# Designing a minibinder for a Myb/SANT-like protein

The target is a Myb/SANT-like domain-containing protein from *Kingdonia uniflora*.

Target sequence: MPPNNRKAQQDPNQDTPKHAKQLNGEMLYTYLALCKRELDTSKDAGSGLSKASWAEIREEYNAKFNQTHELKYFSNVWFYQKAKYNAWRWLLRRTENGFNAETRTFHLSPEEWDALIKINENVSTFRKGGLLHEDLMEAIFANKVAIEHV

Starting binder: MIEIEDKINEYGRKYIEIRVGGRIFRLPRDYAEAFEDDEDEDDVLESIEILAEFDPSIVEEFEE

In silico complex, binder last:
Amino acid sequence: MPPNNRKAQQDPNQDTPKHAKQLNGEMLYTYLALCKRELDTSKDAGSGLSKASWAEIREEYNAKFNQTHELKYFSNVWFYQKAKYNAWRWLLRRTENGFNAETRTFHLSPEEWDALIKINENVSTFRKGGLLHEDLMEAIFANKVAIEHV
Amino acid sequence: MIEIEDKINEYGRKYIEIRVGGRIFRLPRDYAEAFEDDEDEDDVLESIEILAEFDPSIVEEFEE
């Protein structure tokens, strides 16, 4: 008897569990845009958003997409996306070969991917495609502290 | 009881080991901040569950 018969019984054709339930392009864009707005409103691109900002993001996101996610969902999306952005930057610094500048994706050999993923497993997601909304992700997660010398 | 410990695997990759509710989890070190404000075992387990929904490959569970 297959150990995942319940999975086949309940969701036999749903191919989502192993690939994560990642936000799609519009949903991800909206989430990131809301985060960016809240960062701009807080006068600081600090390490995180306030609970009040998360409440605003939750309200607007849930209303737009008819979802019922709790605050913790949105803060954890932040940490997931931050880790993805950092992994993308890491990959860009290490790998020039196989980069397609038109699609902004990496096309590496299986051996090259295996070697990179052993060092930093967070880059495995980029075998399937590049970082969505890269400019907005950079605006949110890159270190933007401008040192004004007094 | 919640215990979060920084470790390094055999390939030099930094990770955190989380012991919570008699269970042991491993996540890349990058996610350590997701647990900083979690106050009890249910908070920690919820964070792990949410992160695993985004990408199951970033969460491993162990017995020991």

All structures and binding outcomes here come from computed models of the complex, and none was measured.

## The loop after helix 2

Q: Binder Asp55, in the loop after helix 2, rests against target Tyr80. What does Asp55→Asn do?

A: The mutation is predicted to be advantageous, and this becomes the working design. Asn55 keeps target Tyr80, reaches Thr125 and hydrogen-bonds to Ser124. Binder Tyr31 also gains a hydrogen bond to target Asn122. Unlike a carboxylate, an amide can donate hydrogen bonds, which probably suits this site.

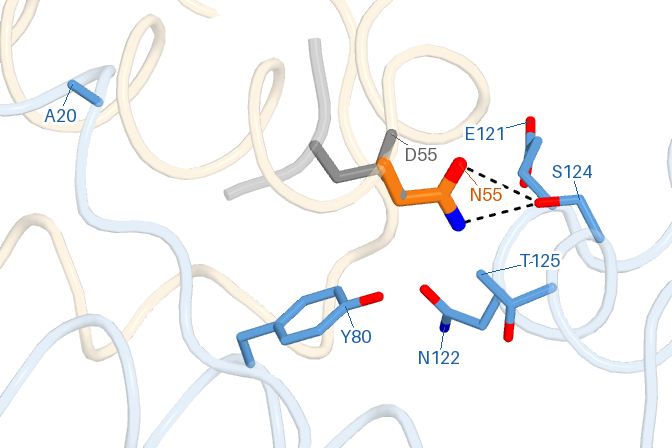
Asp55→Asn, with the old side chain gray, the new one orange and target residues, including Tyr80, Ser124 and Thr125, blue. Dashes in these pictures mark polar contacts in a single prediction; the text follows the consensus of the predictions, so the two can differ.

Q: Binder Glu33 in helix 1 touches target Phe79 and forms a salt bridge with Lys82. What happens when Glu33→Ala accompanies the reversal Asn55→Asp?

A: The modelled interaction gets weaker. Ala33 still meets target Phe79, but the salt bridge goes, as do the hydrogen bonds just gained. The reversal alone could explain this, so the alanine's cost is uncertain.

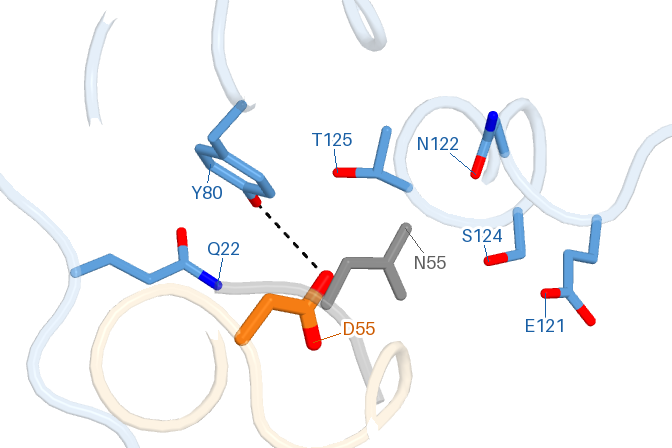
Asn55→Asp beside target Tyr80, Ser124 and Thr125.

## The helices and their flanks

Q: Binder Asp30 in helix 1 contacts target Ala83 and hydrogen-bonds to Asn122. How does Asp30→His fare?

A: It is predicted to be severely damaging, and no reliable binding arrangement emerges. A bulkier, mostly neutral ring may be unable to reproduce the carboxylate's hydrogen bond.

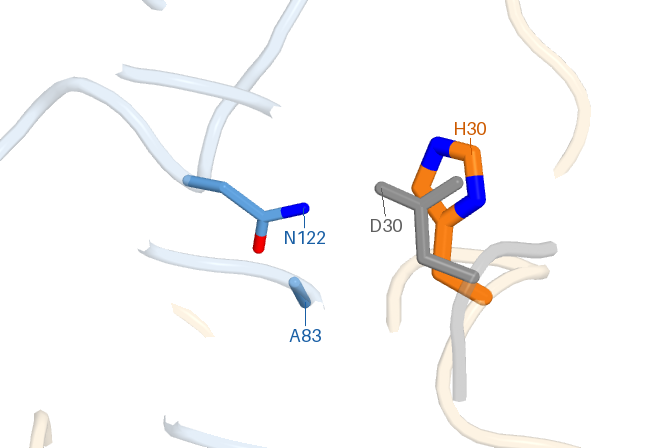
Asp30→His with target Ala83 and Asn122.

Q: Binder Leu51 in helix 2 only grazes target Asn76 and Tyr80. What follows from Leu51→Glu?

A: The design underperforms badly in silico, with no dependable placement on the target. Even a light contact can be shielded from water, and burying a charge beside target Tyr80 is probably costly.

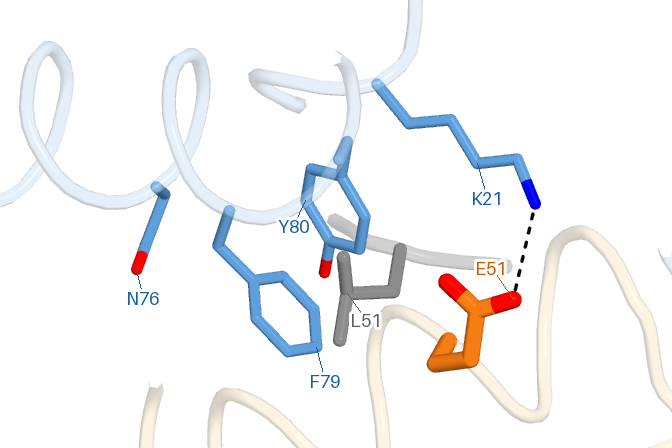
Leu51→Glu near target Asn76, Phe79 and Tyr80.

Q: Binder Asn9 in strand 1 brushes target Ile119. What is the effect of Asn9→Tyr?

A: It is predicted to destabilize the complex greatly, leaving the binder's position uncertain. The faint original contact does not explain so large an effect.

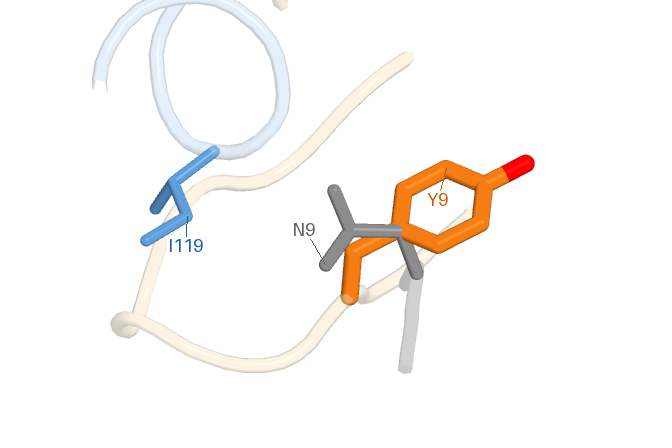
Asn9→Tyr, overlaid on the earlier pose, near target Ile119.

Q: Binder Asn55 touches target Tyr80 and Thr125 and bonds to Ser124. How does the similarly sized Asn55→Leu compare?

A: The modelled interaction gets much weaker. The binder shifts, Leu55 only skims target Ala83, and binder Ile58 leaves target Glu121. Leucine's side chain cannot hydrogen-bond, which suggests that this position needs polarity as well as size.

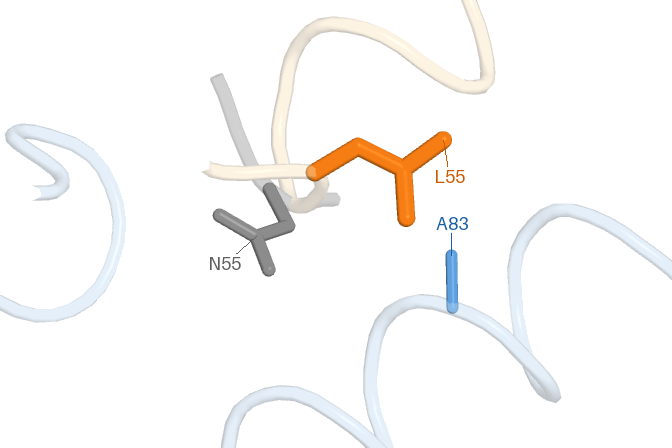
Asn55→Leu near target Ala83, with the old binder overlaid on the new pose.

Q: Binder Phe54 in helix 2 lies against target Tyr73, Val77 and Tyr80, while binder Asp30 bonds to target Asn122. What do Asp30→Phe and Phe54→Met do together?

A: The pair is predicted to be highly damaging. Met54 keeps the same partners, but Phe30 makes only glancing contacts, the binder moves, and its Asn55 loses the bond to target Ser124. Given the histidine result, position 30 is the likelier cause, though it is not isolated here.

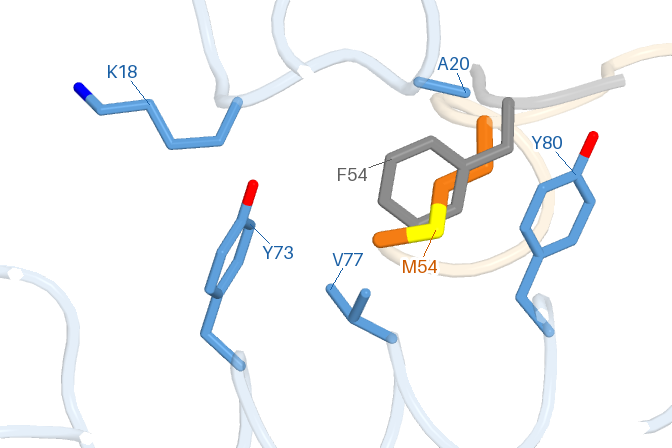
Phe54→Met among target Tyr73, Val77 and Tyr80.

## Strand 2, the loops and helix 2

Q: Binder Arg13 in strand 2 contacts target Ile119 and bonds to Asn120. In the binder's loop, Asn55 bonds to target Ser124, and Ile58 meets target Glu121 and Asn122. What comes of Arg13→Lys, Asn55→Glu and Ile58→Glu?

A: This design heavily underperforms in silico and yields no trustworthy complex. New acids near target Glu121 plausibly repel it, although the lysine may also contribute.

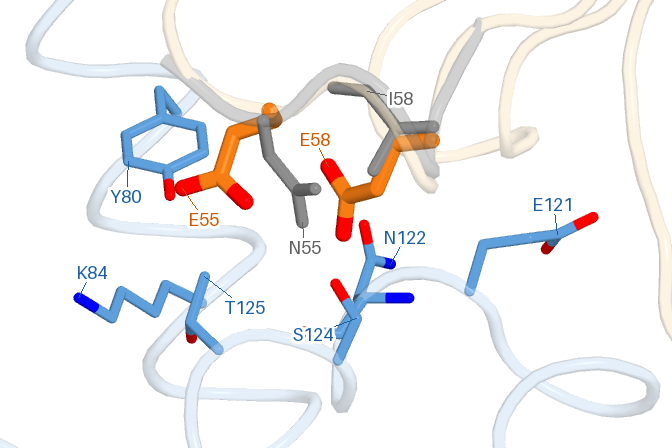
Asn55→Glu and Ile58→Glu, overlaid on the earlier pose, near target Tyr80, Glu121 and Ser124.

Q: Along binder helix 2, Glu46 touches target Lys72, Glu49 grazes target His19, and Phe54 sits against target Tyr73, Val77 and Tyr80. How do Glu46→Leu, Glu49→Pro and Phe54→Asn fare?

A: They are predicted to destabilize the complex severely, and no clear binding mode remains. Proline may disrupt the helix, and asparagine gives up a hydrophobic contact, but the effects cannot be separated.

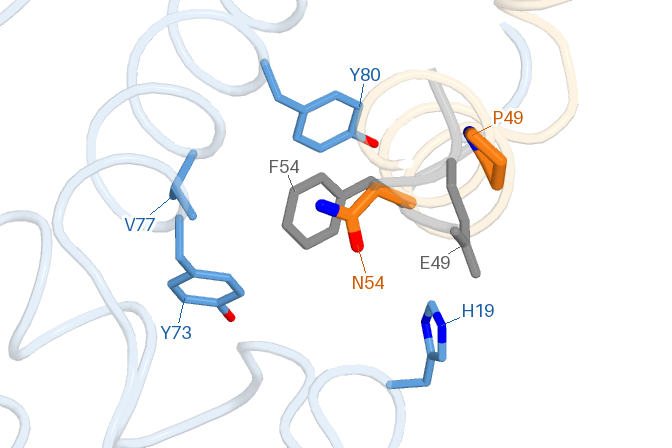
Phe54→Asn and Glu49→Pro, placed on the earlier pose, with target His19, Tyr73, Val77 and Tyr80.

Q: Binder Asp38, in a loop, forms a salt bridge with target Lys72. Binder Arg13 and Ile58 contact the target's Ile119 to Asn122 stretch. What results from Arg13→Val, Asp38→Ala and Ile58→His?

A: The modelled interaction gets far weaker. Val13 still touches target Ile119 and Asn120 but makes no hydrogen bond, His58 keeps only target Asn122, and Ala38 has no lasting partner. Binder Asp43 takes over the salt bridge, yet binder Tyr31 and Asn55 lose their hydrogen bonds. These combined polar losses probably matter.

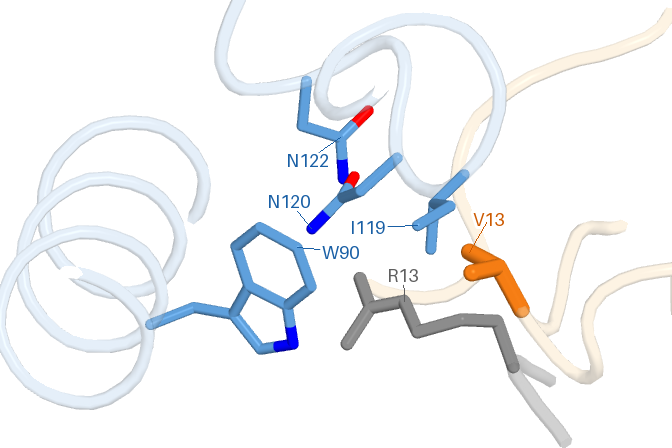
Arg13→Val beside target Ile119, Asn120 and Asn122.

Q: Binder Ser47 in helix 2 hydrogen-bonds to target Lys72, and binder Phe54 covers the patch around target Val77. What about Ser47→Arg with Phe54→Gln?

A: The combination is predicted to be very damaging, with no convincing docked structure. Arginine could repel the lysine, glutamine could be too polar for the patch, or both.

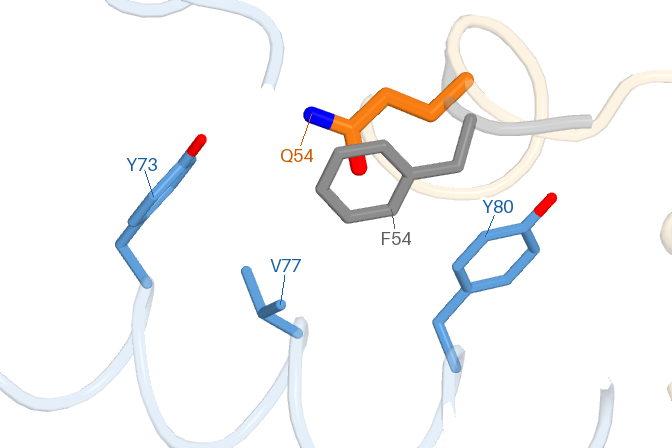
Phe54→Gln, superimposed on the earlier pose, with target Tyr73, Val77 and Tyr80.

Q: Binder Asp30 meets target Ala83 and Asn122, and binder Phe54 meets target Tyr73, Val77 and Tyr80. What do Asp30→Glu and Phe54→Leu bring?

A: This design outperforms the working design in silico and replaces it. Glu30 preserves the bond to target Asn122, while Leu54 holds target Val77 and Tyr80. Binder Ile50 and Leu51 gain contact with target Lys72 and Asn76, respectively. A smaller hydrophobic residue may let helix 2 settle better, but neither mutation is tested alone.

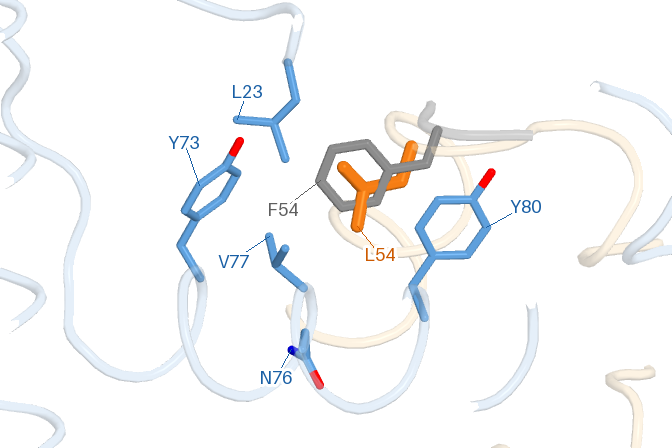
Phe54→Leu with target Tyr73, Asn76, Val77 and Tyr80.

## Around target Phe79 and Tyr80, and the outer strands

Q: Binder Glu30 bonds to target Asn122. In binder helix 2, Leu51 touches target Asn76 and Glu53 skims target Lys21. How do Glu30→Asp, Leu51→Phe and Glu53→Asp compare?

A: Together they are predicted to stabilize the complex, and all enter the working design. Asp30 keeps its bond and regains target Ala83, Phe51 spans target Asn76 and Tyr80, and Asp53 rests against target Lys21. Binder Arg13 loses a hydrogen bond to the backbone of target Ile119 and a salt bridge to Glu121. The added packing may outweigh those losses, though no single mutation can take the credit.

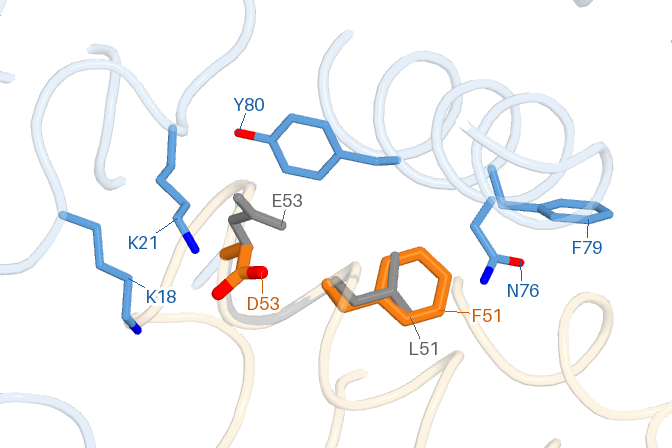
Glu53→Asp and Leu51→Phe near target Lys21, Asn76 and Tyr80, with the old binder overlaid on the new pose.

Q: Binder Tyr31 in helix 1 contacts target Phe79, Tyr80 and Ala83 and hydrogen-bonds to Asn122. What does Tyr31→Gln do?

A: The modelled interaction gets weaker. Gln31 only brushes those residues, and salt bridges gained elsewhere do not compensate. Tyrosine probably fits because it offers both a broad ring and a polar tip.

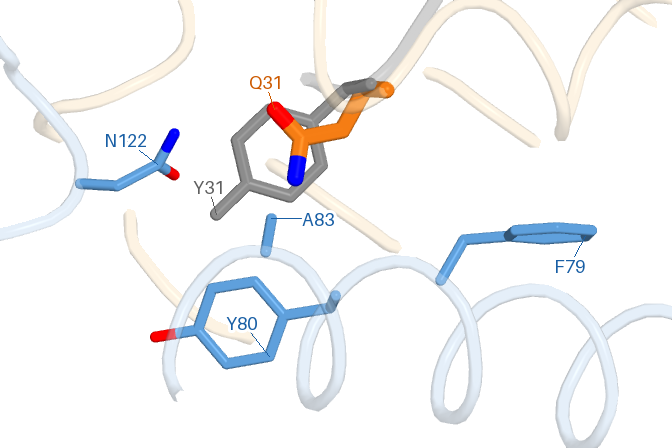
Tyr31→Gln among target Phe79, Tyr80, Ala83 and Asn122.

Q: Binder Glu60 in strand 4 has no persistent target partner. What is the effect of Glu60→Leu?

A: It is predicted to be tolerated, with essentially no change, and is not carried forward. Leu60 also finds no lasting contact, which likely explains the result.

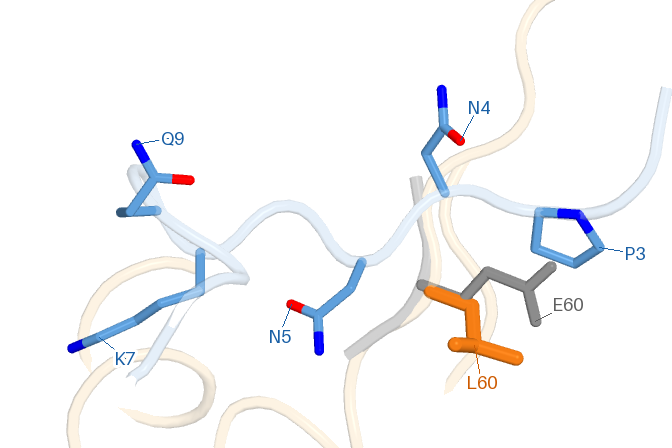
Glu60→Leu with target Pro3, Asn4, Asn5, Lys7 and Gln9.

Q: Binder Asp38 pairs with target Lys72, while binder Phe51 and Leu54 together cover target Asn76, Val77 and Tyr80. What follows from Asp38→Tyr, Phe51→Trp and Leu54→Val?

A: The design underperforms in silico. Tyr38 leaves the salt bridge to binder Asp43. Trp51 bonds to the backbone of target Asn76 but loses Tyr80, and Val54 trades target Val77 for Lys21 and Gln22. Binder Tyr31 also loses target Asn122. The resized side chains may seat the helices less well.

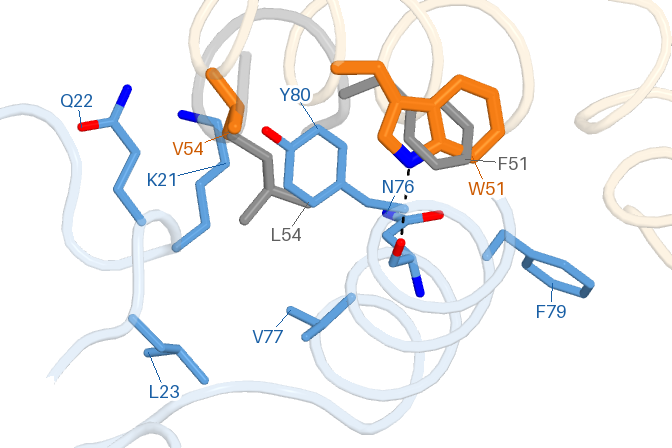
Leu54→Val and Phe51→Trp near target Lys21, Gln22, Asn76 and Tyr80.

Q: Binder Arg13 touches target Ile119 and bonds to Asn120, and binder Glu33 lies against target Phe79. How do Arg13→His and Glu33→Ile fare?

A: They are predicted to destabilize the complex sharply, and its geometry becomes unreliable. Histidine may lack arginine's reach, and branched isoleucine may suit helix 1 poorly. Either could be responsible.

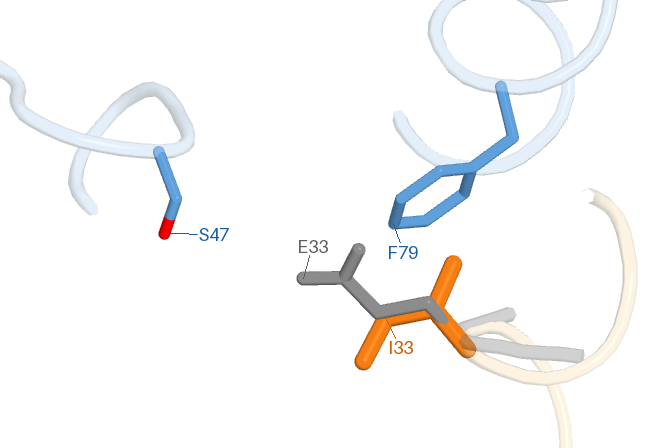
Glu33→Ile, overlaid on the earlier pose, with target Ser47 and Phe79.

Q: Binder Asn9 grazes target Lys118 and Ile119, binder Arg26 in strand 3 has no stable target contact, and binder Tyr31 bonds to target Asn122. What comes of Asn9→Asp, Arg26→His and Tyr31→Phe?

A: The set is predicted to be strongly damaging, and the binder cannot be placed with any certainty. Losing the tyrosine hydroxyl is one plausible cause, but the other mutations also make an acidic binder more negative.

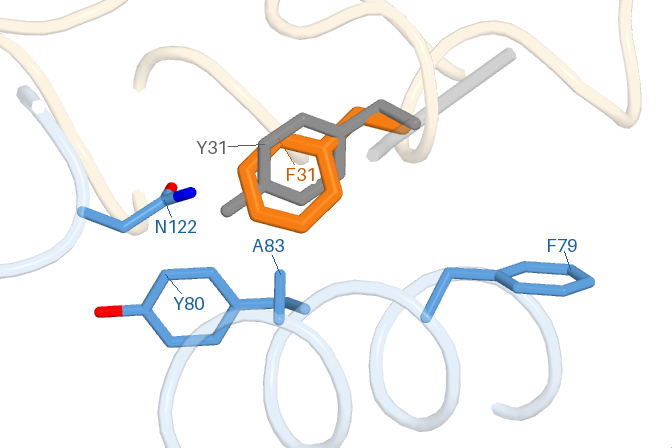
Tyr31→Phe, placed on the earlier pose, with target Phe79, Tyr80, Ala83 and Asn122.

## The whole interface

The best design carries Leu51→Phe, Glu53→Asp, Phe54→Leu and Asp55→Asn, and it far outperforms the starting binder in silico.

Final binder: MIEIEDKINEYGRKYIEIRVGGRIFRLPRDYAEAFEDDEDEDDVLESIEIFADLNPSIVEEFEE

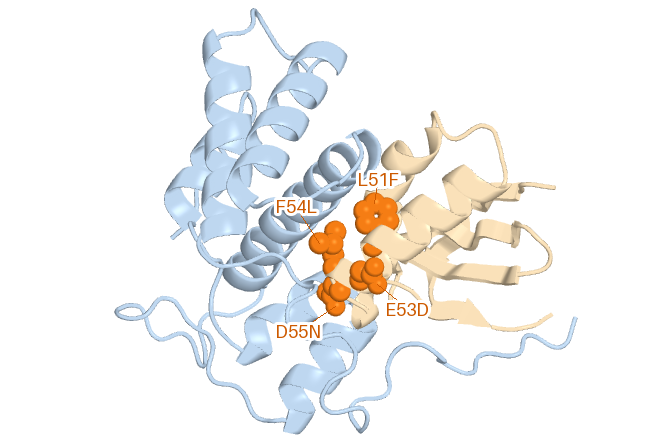
The final complex, with the target pale blue, the binder pale orange and side chains that differ from the start as orange spheres.

The predictions favor a binder that surrounds target Tyr80 and its helix with hydrophobic side chains: tyrosine at binder position 31, isoleucine at 50, phenylalanine at 51 and leucine at 54. The last two are supported only by combined mutations, and position 50 is never varied.

Beside that patch, they favor specific polar partners: asparagine at binder position 55 for target Ser124, and an acid at 30 plus the tyrosine at 31 for target Asn122. With less certainty, they favor keeping binder Arg13 against target Asn120, and binder Asp38 and Ser47 against target Lys72.

On the binder, they disfavor rings at 30, glutamine at 31, glutamate at 51, leucine or an acid at 55, and tyrosine at 9. Polar residues at 54 and proline in helix 2 also look risky, although they appear only alongside other mutations.